# Mutating a nanobody against a DUF5069 domain-containing protein, one variant at a time

The target is a DUF5069 domain-containing protein from *Blastopirellula*.

Target sequence: MTDSDFFLDDGYFETGHISALDGVHGELHFVYRPMIHADKEAYYELAKRADVAPTTAIATFVTRHLQEWSLARPIEVEQVERLRPRLLERLFYIVMGEIASDQEATDLKN

Starting nanobody (VHH), numbered sequentially along the chain: EVQLVESGGGLVQAGGSLRLSCVASGIITNDDGMAWYRQPPGNERDWVATIYRNALLYADSVKGRFTVSRDNAKNTLYLQMNSLEPEDTATYYCWDRKREIWGQGTLVTVSS

Here is the predicted structure of the unmutated complex.
């Protein structure tokens, strides 16, 4: 048990994993900063603007919270918007802290 | 300009080990996300492993067998490859995300 089990201080990052889904998308590994409540409030403010597409609001916050990913593309809103929809949806919910990422094979052996 | 140069590739029997090195001509820090990719013959370039700060990420196909590390004092990224399989045969490339540069690659051939 560590302090980071309870608090998300500045500079904190987590690793994430989304397993491949045959016929839908490949596997993704990434490093991200989980959203705190203030981040969620900022997302909701952006998402309710009439001049911002819902996907753009999602991609904006995914991009803001990603530090690394296993793709050779730059981490930018335009690239994140082009992720396959099921992959983007899962990534966003993981970044929001709503769902856990997939377990690593080594973690399953523990 | 910063360049990346891979070395350490070669021919090895299945079950063997190799250590790859990637030397950068410029300073690298923990804030530089660095990765190994590989391109099997006739196939696309696949992600293998990434190091970013204290995070180590591995493709599912290599987890438990490969270890990525770096020595910032030597501007060098390493990939220790154990329990090699014929499916690991590929040209291995070093990638620096911050600078968006690739190395020239080093060939690994794993024979059965």
């Amino acid at each position: 048990m560590t302090d980071s089990d309870f608090f998300l201080d500045d500079g904190y990052f987590e690793t994430g994993h989304i397993s491949a889904l045959d016929g839908v998308h490949g596997e993704l590994h990434f490093v991200y900063r989980p959203m705190i409540h203030a981040d969620k409030e900022a997302y909701y403010e952006l998402a309710k603007r009439a001049d911002v597409a819902p996907t753009t609001a999602i991609a904006t916050f995914v991009t803001r919270h990603l530090q690394e990913w296993s793709l050779a593309r730059p981490i930018e809103v335009e690239q994140v918007e082009r992720l396959r929809p099921r992959l983007l949806e899962r990534l966003f919910y993981i970044v929001m802290g709503e769902i856990a990422s997939d377990q690593e094979a080594t973690d399953l052996k523990n | 300009e910063v360049q990346l140069v891979e070395s350490g590739g070669g021919l090895v029997q299945a079950g063997g080990s190799l250590r790859l090195s990637c030397v950068a001509s410029g300073i690298i820090t923990n804030d530089d996300g660095m990765a190994w990719y590989r391109q099997p013959p006739g196939n696309e370039r696949d992600w293998v492993a990434t190091i970013y700060r204290n995070a180590l990420l591995y493709a599912d196909s290599v987890k438990g067998r490969f270890t990525v590390s770096r020595d910032n004092a030597k501007n060098t990224l390493y990939l220790q490859m154990n329990s090699l399989e014929p499916e690991d045969t590929a040209t291995y490339y070093c990638w620096d995300r911050k600078r968006e540069i690739w190395g020239q690659g080093t060939l690994v051939t794993v024979s059965s």

All the structures and binding effects below are computed by a model, and none has been measured at the bench.

## Y52F, Y58F and R97W

Combining Y52F and Y58F in CDR2 with R97W in CDR3 is predicted to weaken binding severely. In the parent sequence, Y52 packs against the target's V31, Q67 and E68 and hydrogen-bonds to Q67. Y58 uses its backbone to hydrogen-bond to H29, a contact that doesn't depend directly on its side chain. R97 forms a salt bridge with the target's E68 and also hydrogen-bonds to the backbone of W69, L71 and R73. The model can't place this variant reliably, so there are no new contacts to read. Tryptophan can't replace arginine's positive charge, which may be part of the problem, but three mutations arrive together here. The parent sequence stays as it was.

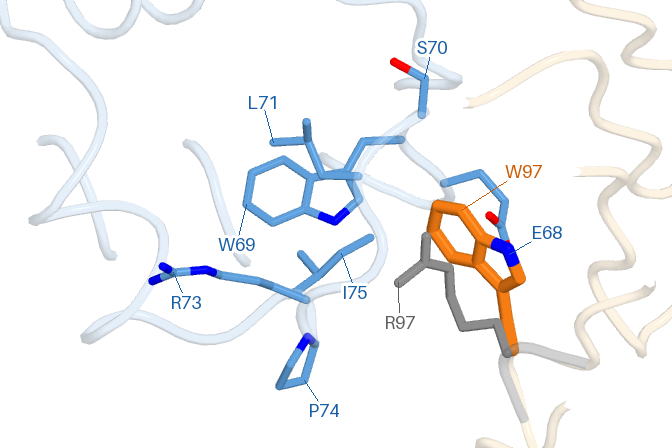
Close-up of R97W laid onto the parent's pose, with the old side chain in gray, the new one in orange and target residues including E68, W69, L71 and R73 in blue. Throughout, dashed lines are the polar contacts of just the one model drawn; a bond that most other predictions lack is treated as absent in the text.

## L57N

L57N, a single mutation in CDR2, is expected to reduce affinity drastically. The parent's L57 sits against the target's T15, H29, F30 and V31, a patch that includes two nonpolar side chains. With asparagine there, the predicted complex is no longer dependable. The likely reason is polarity: asparagine is a poor substitute for leucine beside F30 and V31. The parent sequence is unchanged.

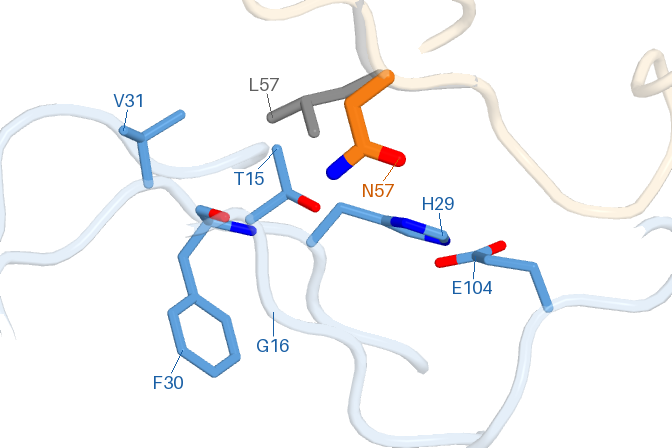
Close-up of L57N laid onto the parent's pose, with the target's T15, H29, F30 and V31 among the residues drawn.

## G33Q, Y52F and L57F

This variant, with G33Q in CDR1 and Y52F and L57F in CDR2, is predicted to be highly damaging. In the parent sequence, G33 only grazes the target's E68, while Y52 and L57 make the broader contacts already described. Once again the model offers no pose worth interpreting. L57F keeps a nonpolar side chain but makes it larger, and G33Q adds bulk where there was none. Either could cause trouble, and this variant can't separate them. The parent sequence carries on.

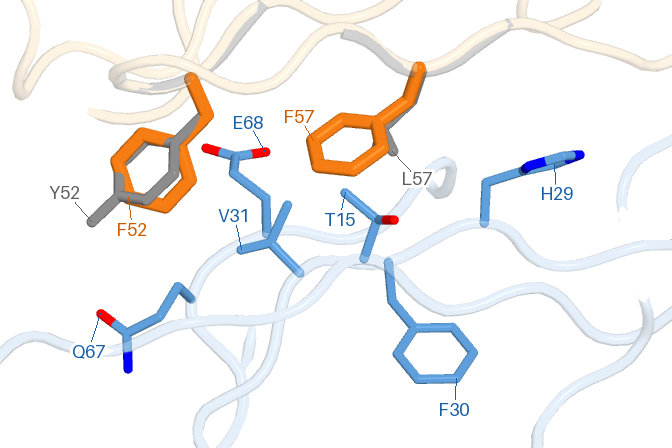
Close-up of L57F and Y52F laid onto the parent's pose, with the target's T15, H29, F30, V31, Q67 and E68.

## R53G

R53G in CDR2 is predicted to be tolerated, with binding about level with the parent. R53 packs against the target's F13, and glycine leaves no lasting contact there. Losing a whole side chain at so little predicted cost suggests that the arginine's contact with F13 contributes little. As there is no gain, the parent sequence keeps R53.

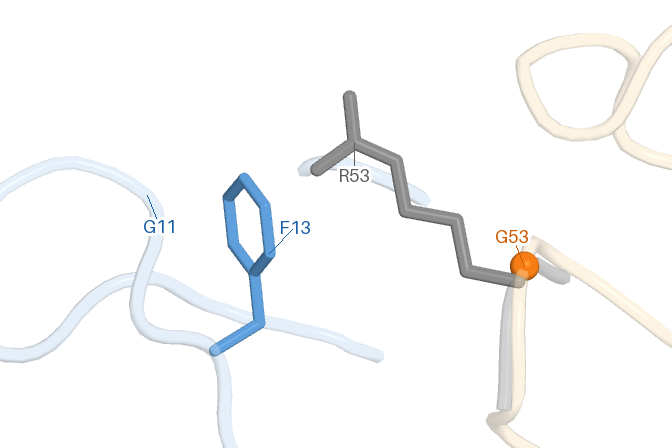
Close-up of R53G, with the target's G11 and F13.

## G33F

G33F in CDR1 is expected to cut affinity steeply, and this time the mutation is alone. The parent's G33 has only a slight contact with the target's E68. Phenylalanine puts a large aromatic side chain at a position that had none, and the model loses its confident placement of the complex. Size is the probable culprit, though without a reliable pose that remains an inference. The parent sequence still has glycine at 33.

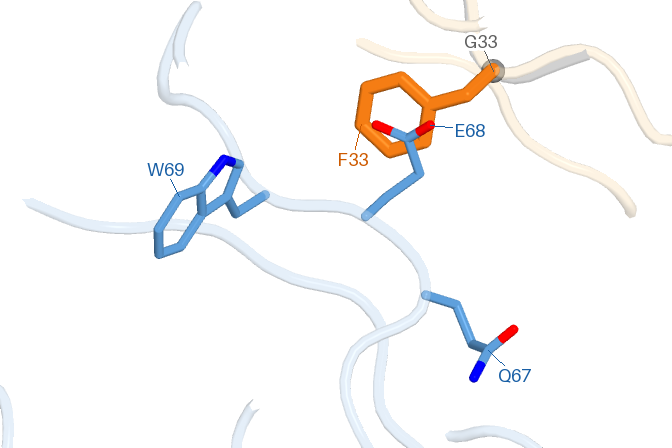
Close-up of G33F laid onto the parent's pose, with the target's Q67, E68 and W69.

## Y52R

Y52R in CDR2 is predicted to be severely damaging. The parent's tyrosine covers the target's V31, Q67 and E68 and hydrogen-bonds to Q67. An arginine might look attractive beside the acidic E68, yet no trustworthy pose results. A plausible reading is that a positive charge doesn't make up for the lost aromatic ring. The parent sequence remains in place.

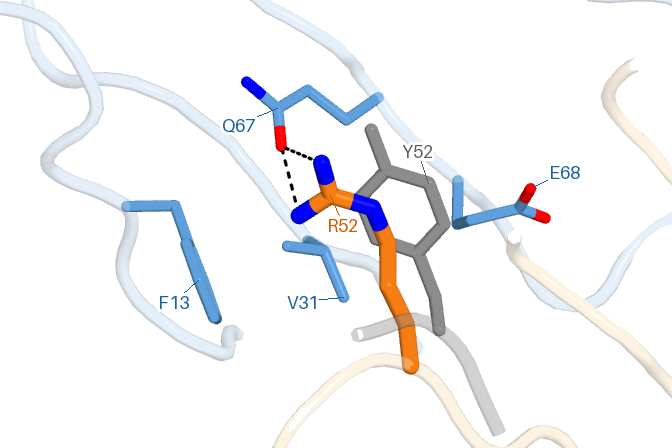
Close-up of Y52R, with the target's F13, V31, Q67 and E68.

## Y52I

At the same position, Y52I is also expected to reduce affinity by a wide margin. Isoleucine is nonpolar, which could suit the target's V31, but it is smaller than tyrosine and has no aromatic ring. It also can't make the parent's side-chain hydrogen bond to Q67. The predicted interface becomes unreliable, so no replacement contacts can be described. Taken with Y52R, this hints that neither charge nor greasiness alone is enough at 52. The parent sequence doesn't change.

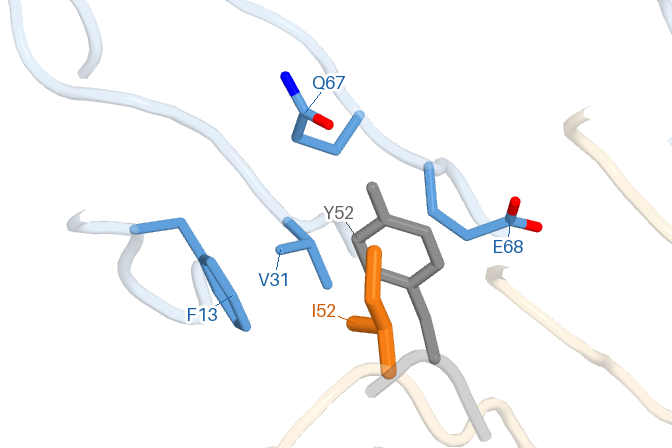
Close-up of Y52I, with the target's F13, V31, Q67 and E68.

## Y52F, Y58F and R97K

Y52F and Y58F return, now accompanied by R97K, and the combination is predicted to be tolerated, performing about as well as the parent. F52 still packs against the target's V31, Q67 and E68, although the hydrogen bond to Q67 is gone. F58 keeps its backbone hydrogen bond to H29. K97 retains the salt bridge with E68 and the hydrogen bonds to the backbone of W69 and L71, losing only the one to R73. Elsewhere, the binder's W102 no longer packs against the target's A72, and D60 is no longer close to the like-charged E104.

The first variant differs from this one only at 97, so its collapse can be traced to tryptophan there, at least alongside the two phenylalanines. Lysine, like arginine, is positively charged and can pair with E68. With no improvement, the parent sequence is kept.

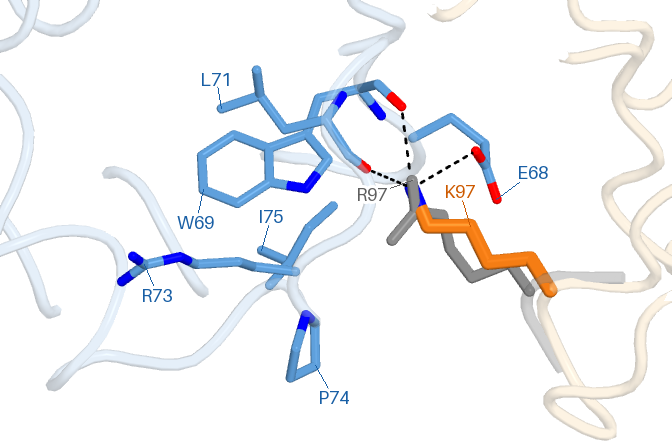
Close-up of R97K, with target residues including E68, W69, L71 and R73.

## L57Q

L57Q in CDR2 is predicted to weaken binding dramatically. It takes away the leucine that packs against the target's T15, H29, F30 and V31, and the model can't settle on a dependable complex. Glutamine is longer than the asparagine tried earlier but similarly polar, so extra length doesn't appear to rescue a polar side chain beside F30 and V31. The parent sequence retains L57.

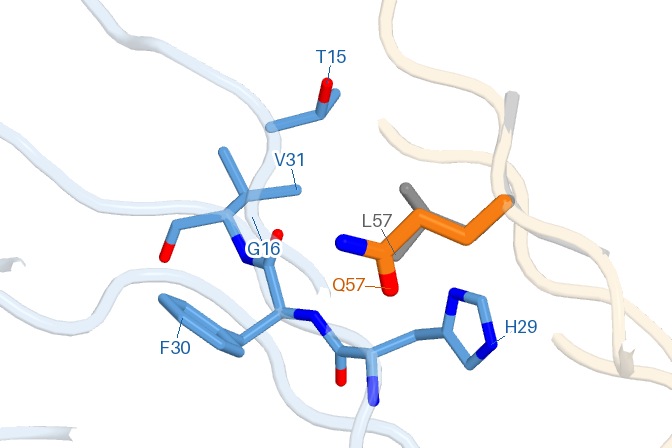
Close-up of L57Q laid onto the parent's pose, with the target's T15, G16, H29, F30 and V31.

## G33E, L57V and R97Y

Together, G33E in CDR1, L57V in CDR2 and R97Y in CDR3 are expected to be extremely damaging. G33E places a negative charge near the target's acidic E68, L57V trims the side chain facing F30 and V31, and R97Y removes the positive charge that pairs with E68. Any of these might hurt, but the pose is unreliable and the variant doesn't assign the blame. The parent sequence survives intact.

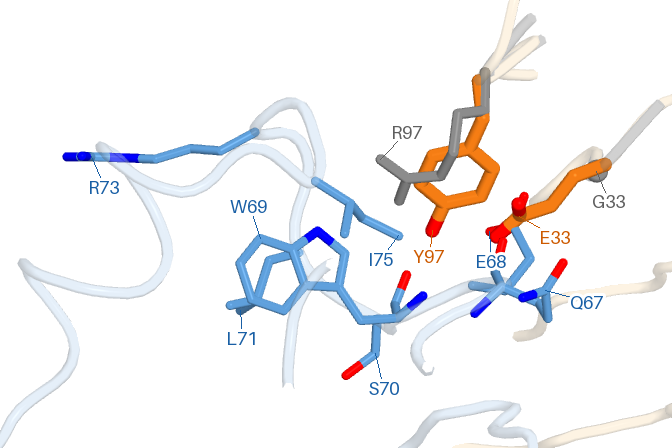
Close-up of R97Y and G33E laid onto the parent's pose, with target residues including Q67, E68, W69, L71 and R73.

## A59L

A59L, near the end of CDR2, is predicted to strengthen binding. The parent's A59 only skims the target's E27 and H29, whereas L59 packs against E27. The neighboring D60 also gains a hydrogen bond to H29. Leucine's larger side chain probably accounts for the fuller contact with E27. This variant becomes the new parent sequence, so L59 is carried forward.

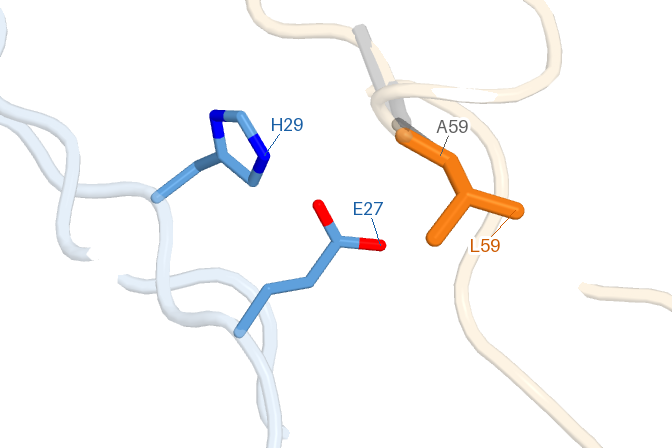
Close-up of A59L, with the target's E27 and H29.

## N30D, R53K and E100N

With N30D in CDR1, R53K in CDR2 and E100N in CDR3 added to the new parent, the variant is predicted to be advantageous. The contacts explain only part of this. K53 packs against the target's F13 just as R53 did, and positions 30 and 100 have no steady target contact before or after. The one recorded gain is elsewhere, where the binder's unmutated W95 now packs against the target's A72. Which mutation helps, if any one does, is unresolved. All three enter the parent sequence.

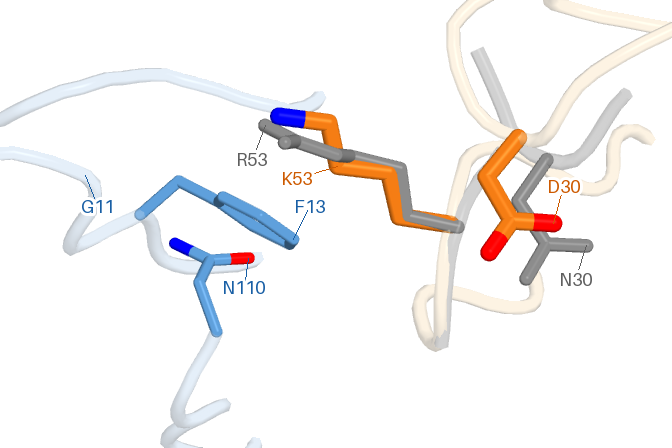
Close-up of R53K and N30D, with the target's G11, F13 and N110.

## G33S

G33S in CDR1 is expected to enhance affinity over the updated parent. Where glycine merely brushed the target's E68, S33 hydrogen-bonds to it. There are losses too: the binder's Y37 stops packing against A72, and Y52 gives up its hydrogen bond to Q67 while still packing against V31, Q67 and E68. Serine is small and polar, which probably lets it use a spot where phenylalanine fared so badly. The parent sequence now carries S33.

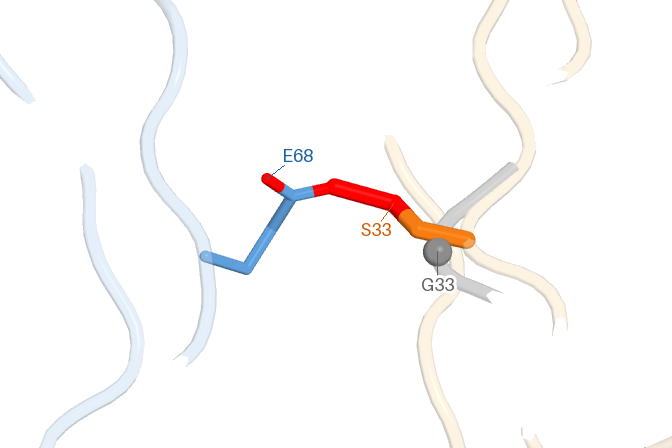
Close-up of G33S, with the target's E68.

## K53I, Y58D and R97I

K53I and Y58D in CDR2, joined by R97I in CDR3, are predicted to be profoundly damaging. The parent's K53 rests against the target's F13, Y58 makes its backbone hydrogen bond to H29, and R97 pairs with E68. No credible pose emerges for the variant. Isoleucine at 97 has no charge with which to hold E68, a likely contributor, but the effects of the three mutations aren't separated. The parent sequence is retained.

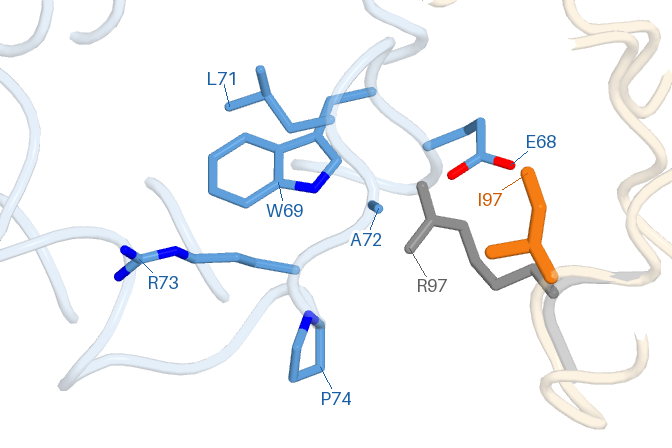
Close-up of R97I laid onto the parent's pose, with target residues including E68, W69, L71, A72 and R73.

## Y52T

Y52T in CDR2 is expected to reduce affinity, clearly but less drastically than Y52R or Y52I did in the earlier parent. This time the interface can be read. T52 packs against the target's E68 alone, no longer reaching V31 or Q67. Other binder residues partly compensate: Y37 packs against A72, while N54 packs against F13 and hydrogen-bonds to Q67. K53, however, loses its contact with F13. Threonine is probably too small to cover what the tyrosine covers. The parent sequence keeps Y52.

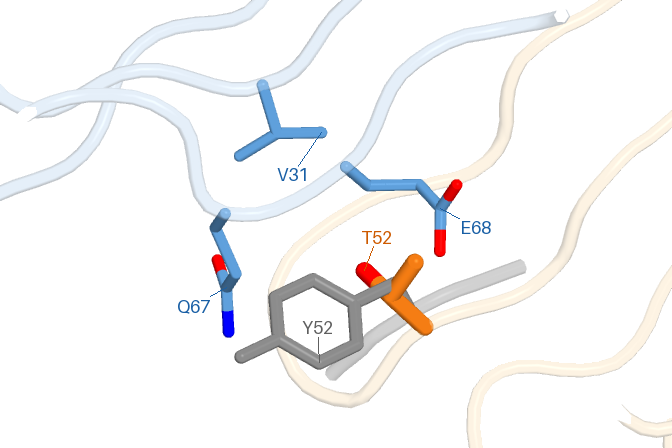
Close-up of Y52T, with the target's V31, Q67 and E68.

## K98R

K98R in CDR3 is predicted to be tolerated, leaving binding essentially unchanged. Neither the parent's lysine nor the new arginine has a steady contact with the target, and both are positively charged, so a neutral result is unsurprising. The parent sequence stays with K98.

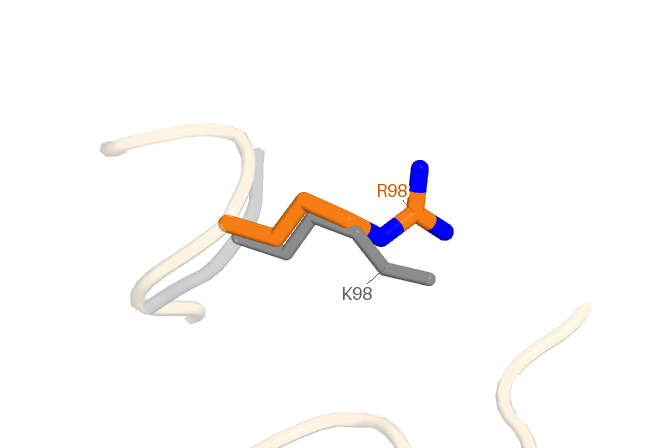
Close-up of K98R, with no target residue close enough to be drawn.

## K53Y, L59R and W95N

This variant changes K53Y and L59R in CDR2 and W95N in CDR3, and is predicted to weaken binding to a clear degree. Y53 still packs against the target's F13. R59, by contrast, only glances off E27 and H29, where L59 packed against E27, and N95 loses W95's contact with A72. Some contacts are gained: S33 packs against E68, Y37 packs against A72, and R97 adds a hydrogen bond to the backbone of A72. They don't offset the predicted loss. The weakened contacts at 59 and 95 are the natural suspects, but their shares can't be separated. The parent sequence is left alone.

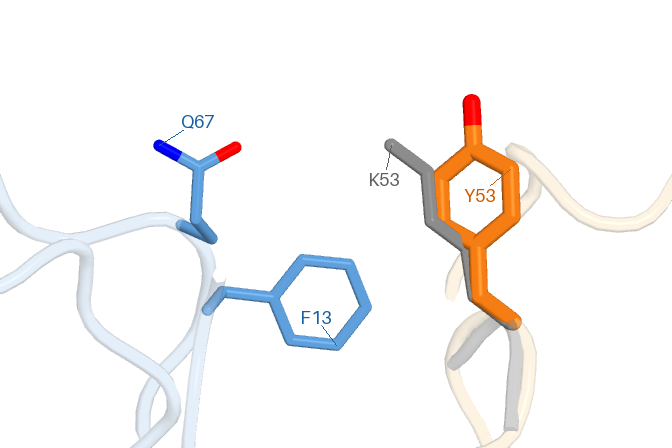
Close-up of K53Y, with the target's F13 and Q67.

## R97Q

R97Q in CDR3, tested by itself, is predicted to be severely damaging. The parent's R97 has its salt bridge with the target's E68 and hydrogen bonds to the backbone of W69, L71 and R73. Q97 keeps only faint contacts with that neighborhood, and Y37's renewed packing against A72 doesn't compensate. Glutamine is polar but uncharged, which supports the inference that position 97 needs a positive charge. The parent sequence remains the G33S variant.

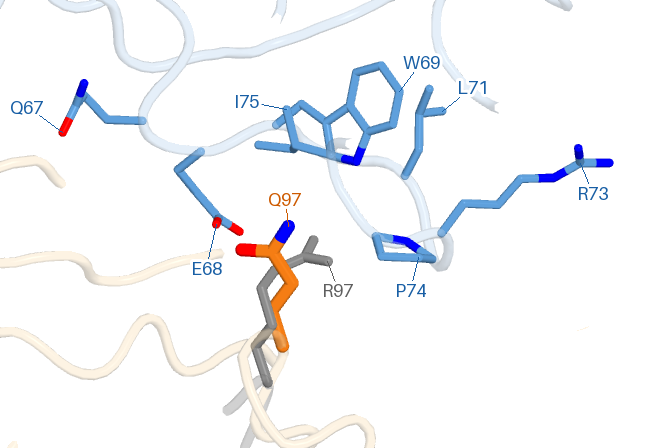
Close-up of R97Q, with target residues including Q67, E68, W69, L71 and R73.

## The final sequence

The best design overall is therefore the G33S variant, which carries N30D, G33S, R53K, A59L and E100N relative to the start. Its binding is predicted to be far stronger than that of the starting nanobody.

Final nanobody: EVQLVESGGGLVQAGGSLRLSCVASGIITDDDSMAWYRQPPGNERDWVATIYKNALLYLDSVKGRFTVSRDNAKNTLYLQMNSLEPEDTATYYCWDRKRNIWGQGTLVTVSS

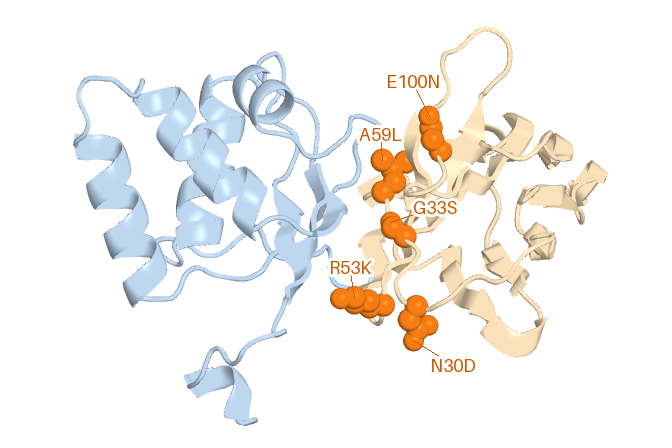
The whole final complex, with the target in pale blue, the binder in pale orange and the side chains that differ from the start shown as orange spheres.

## What this target wants from a binder

The predictions favor a positive charge at binder position 97, facing the target's E68. Arginine is the parent's choice, and lysine is tolerated alongside two phenylalanines. Glutamine fails alone, tryptophan fails where lysine holds up, and tyrosine and isoleucine appear only in failed combinations.

At 57, they favor keeping leucine against the target's T15, H29, F30 and V31. Polar asparagine and glutamine are each predicted to be very damaging. Phenylalanine and valine fare badly too, but only in combinations that leave their own effects uncertain.

Position 52 appears to want an aromatic ring over V31, Q67 and E68. Phenylalanine is tolerated in combination, so tyrosine's hydroxyl seems dispensable, while arginine, isoleucine and threonine are all predicted to weaken binding.

Position 33 has room for something small. Serine, which hydrogen-bonds to E68, is favored over glycine, and phenylalanine is to be avoided. Glutamine and glutamate look risky, though neither is tested alone. At 59, leucine is favored over alanine for its packing against E27, and arginine is suspect.

Position 53 is more forgiving: glycine is tolerated despite losing contact with F13. The benefit of N30D, R53K and E100N is best treated as belonging to the set, since no variant shows which of them matters.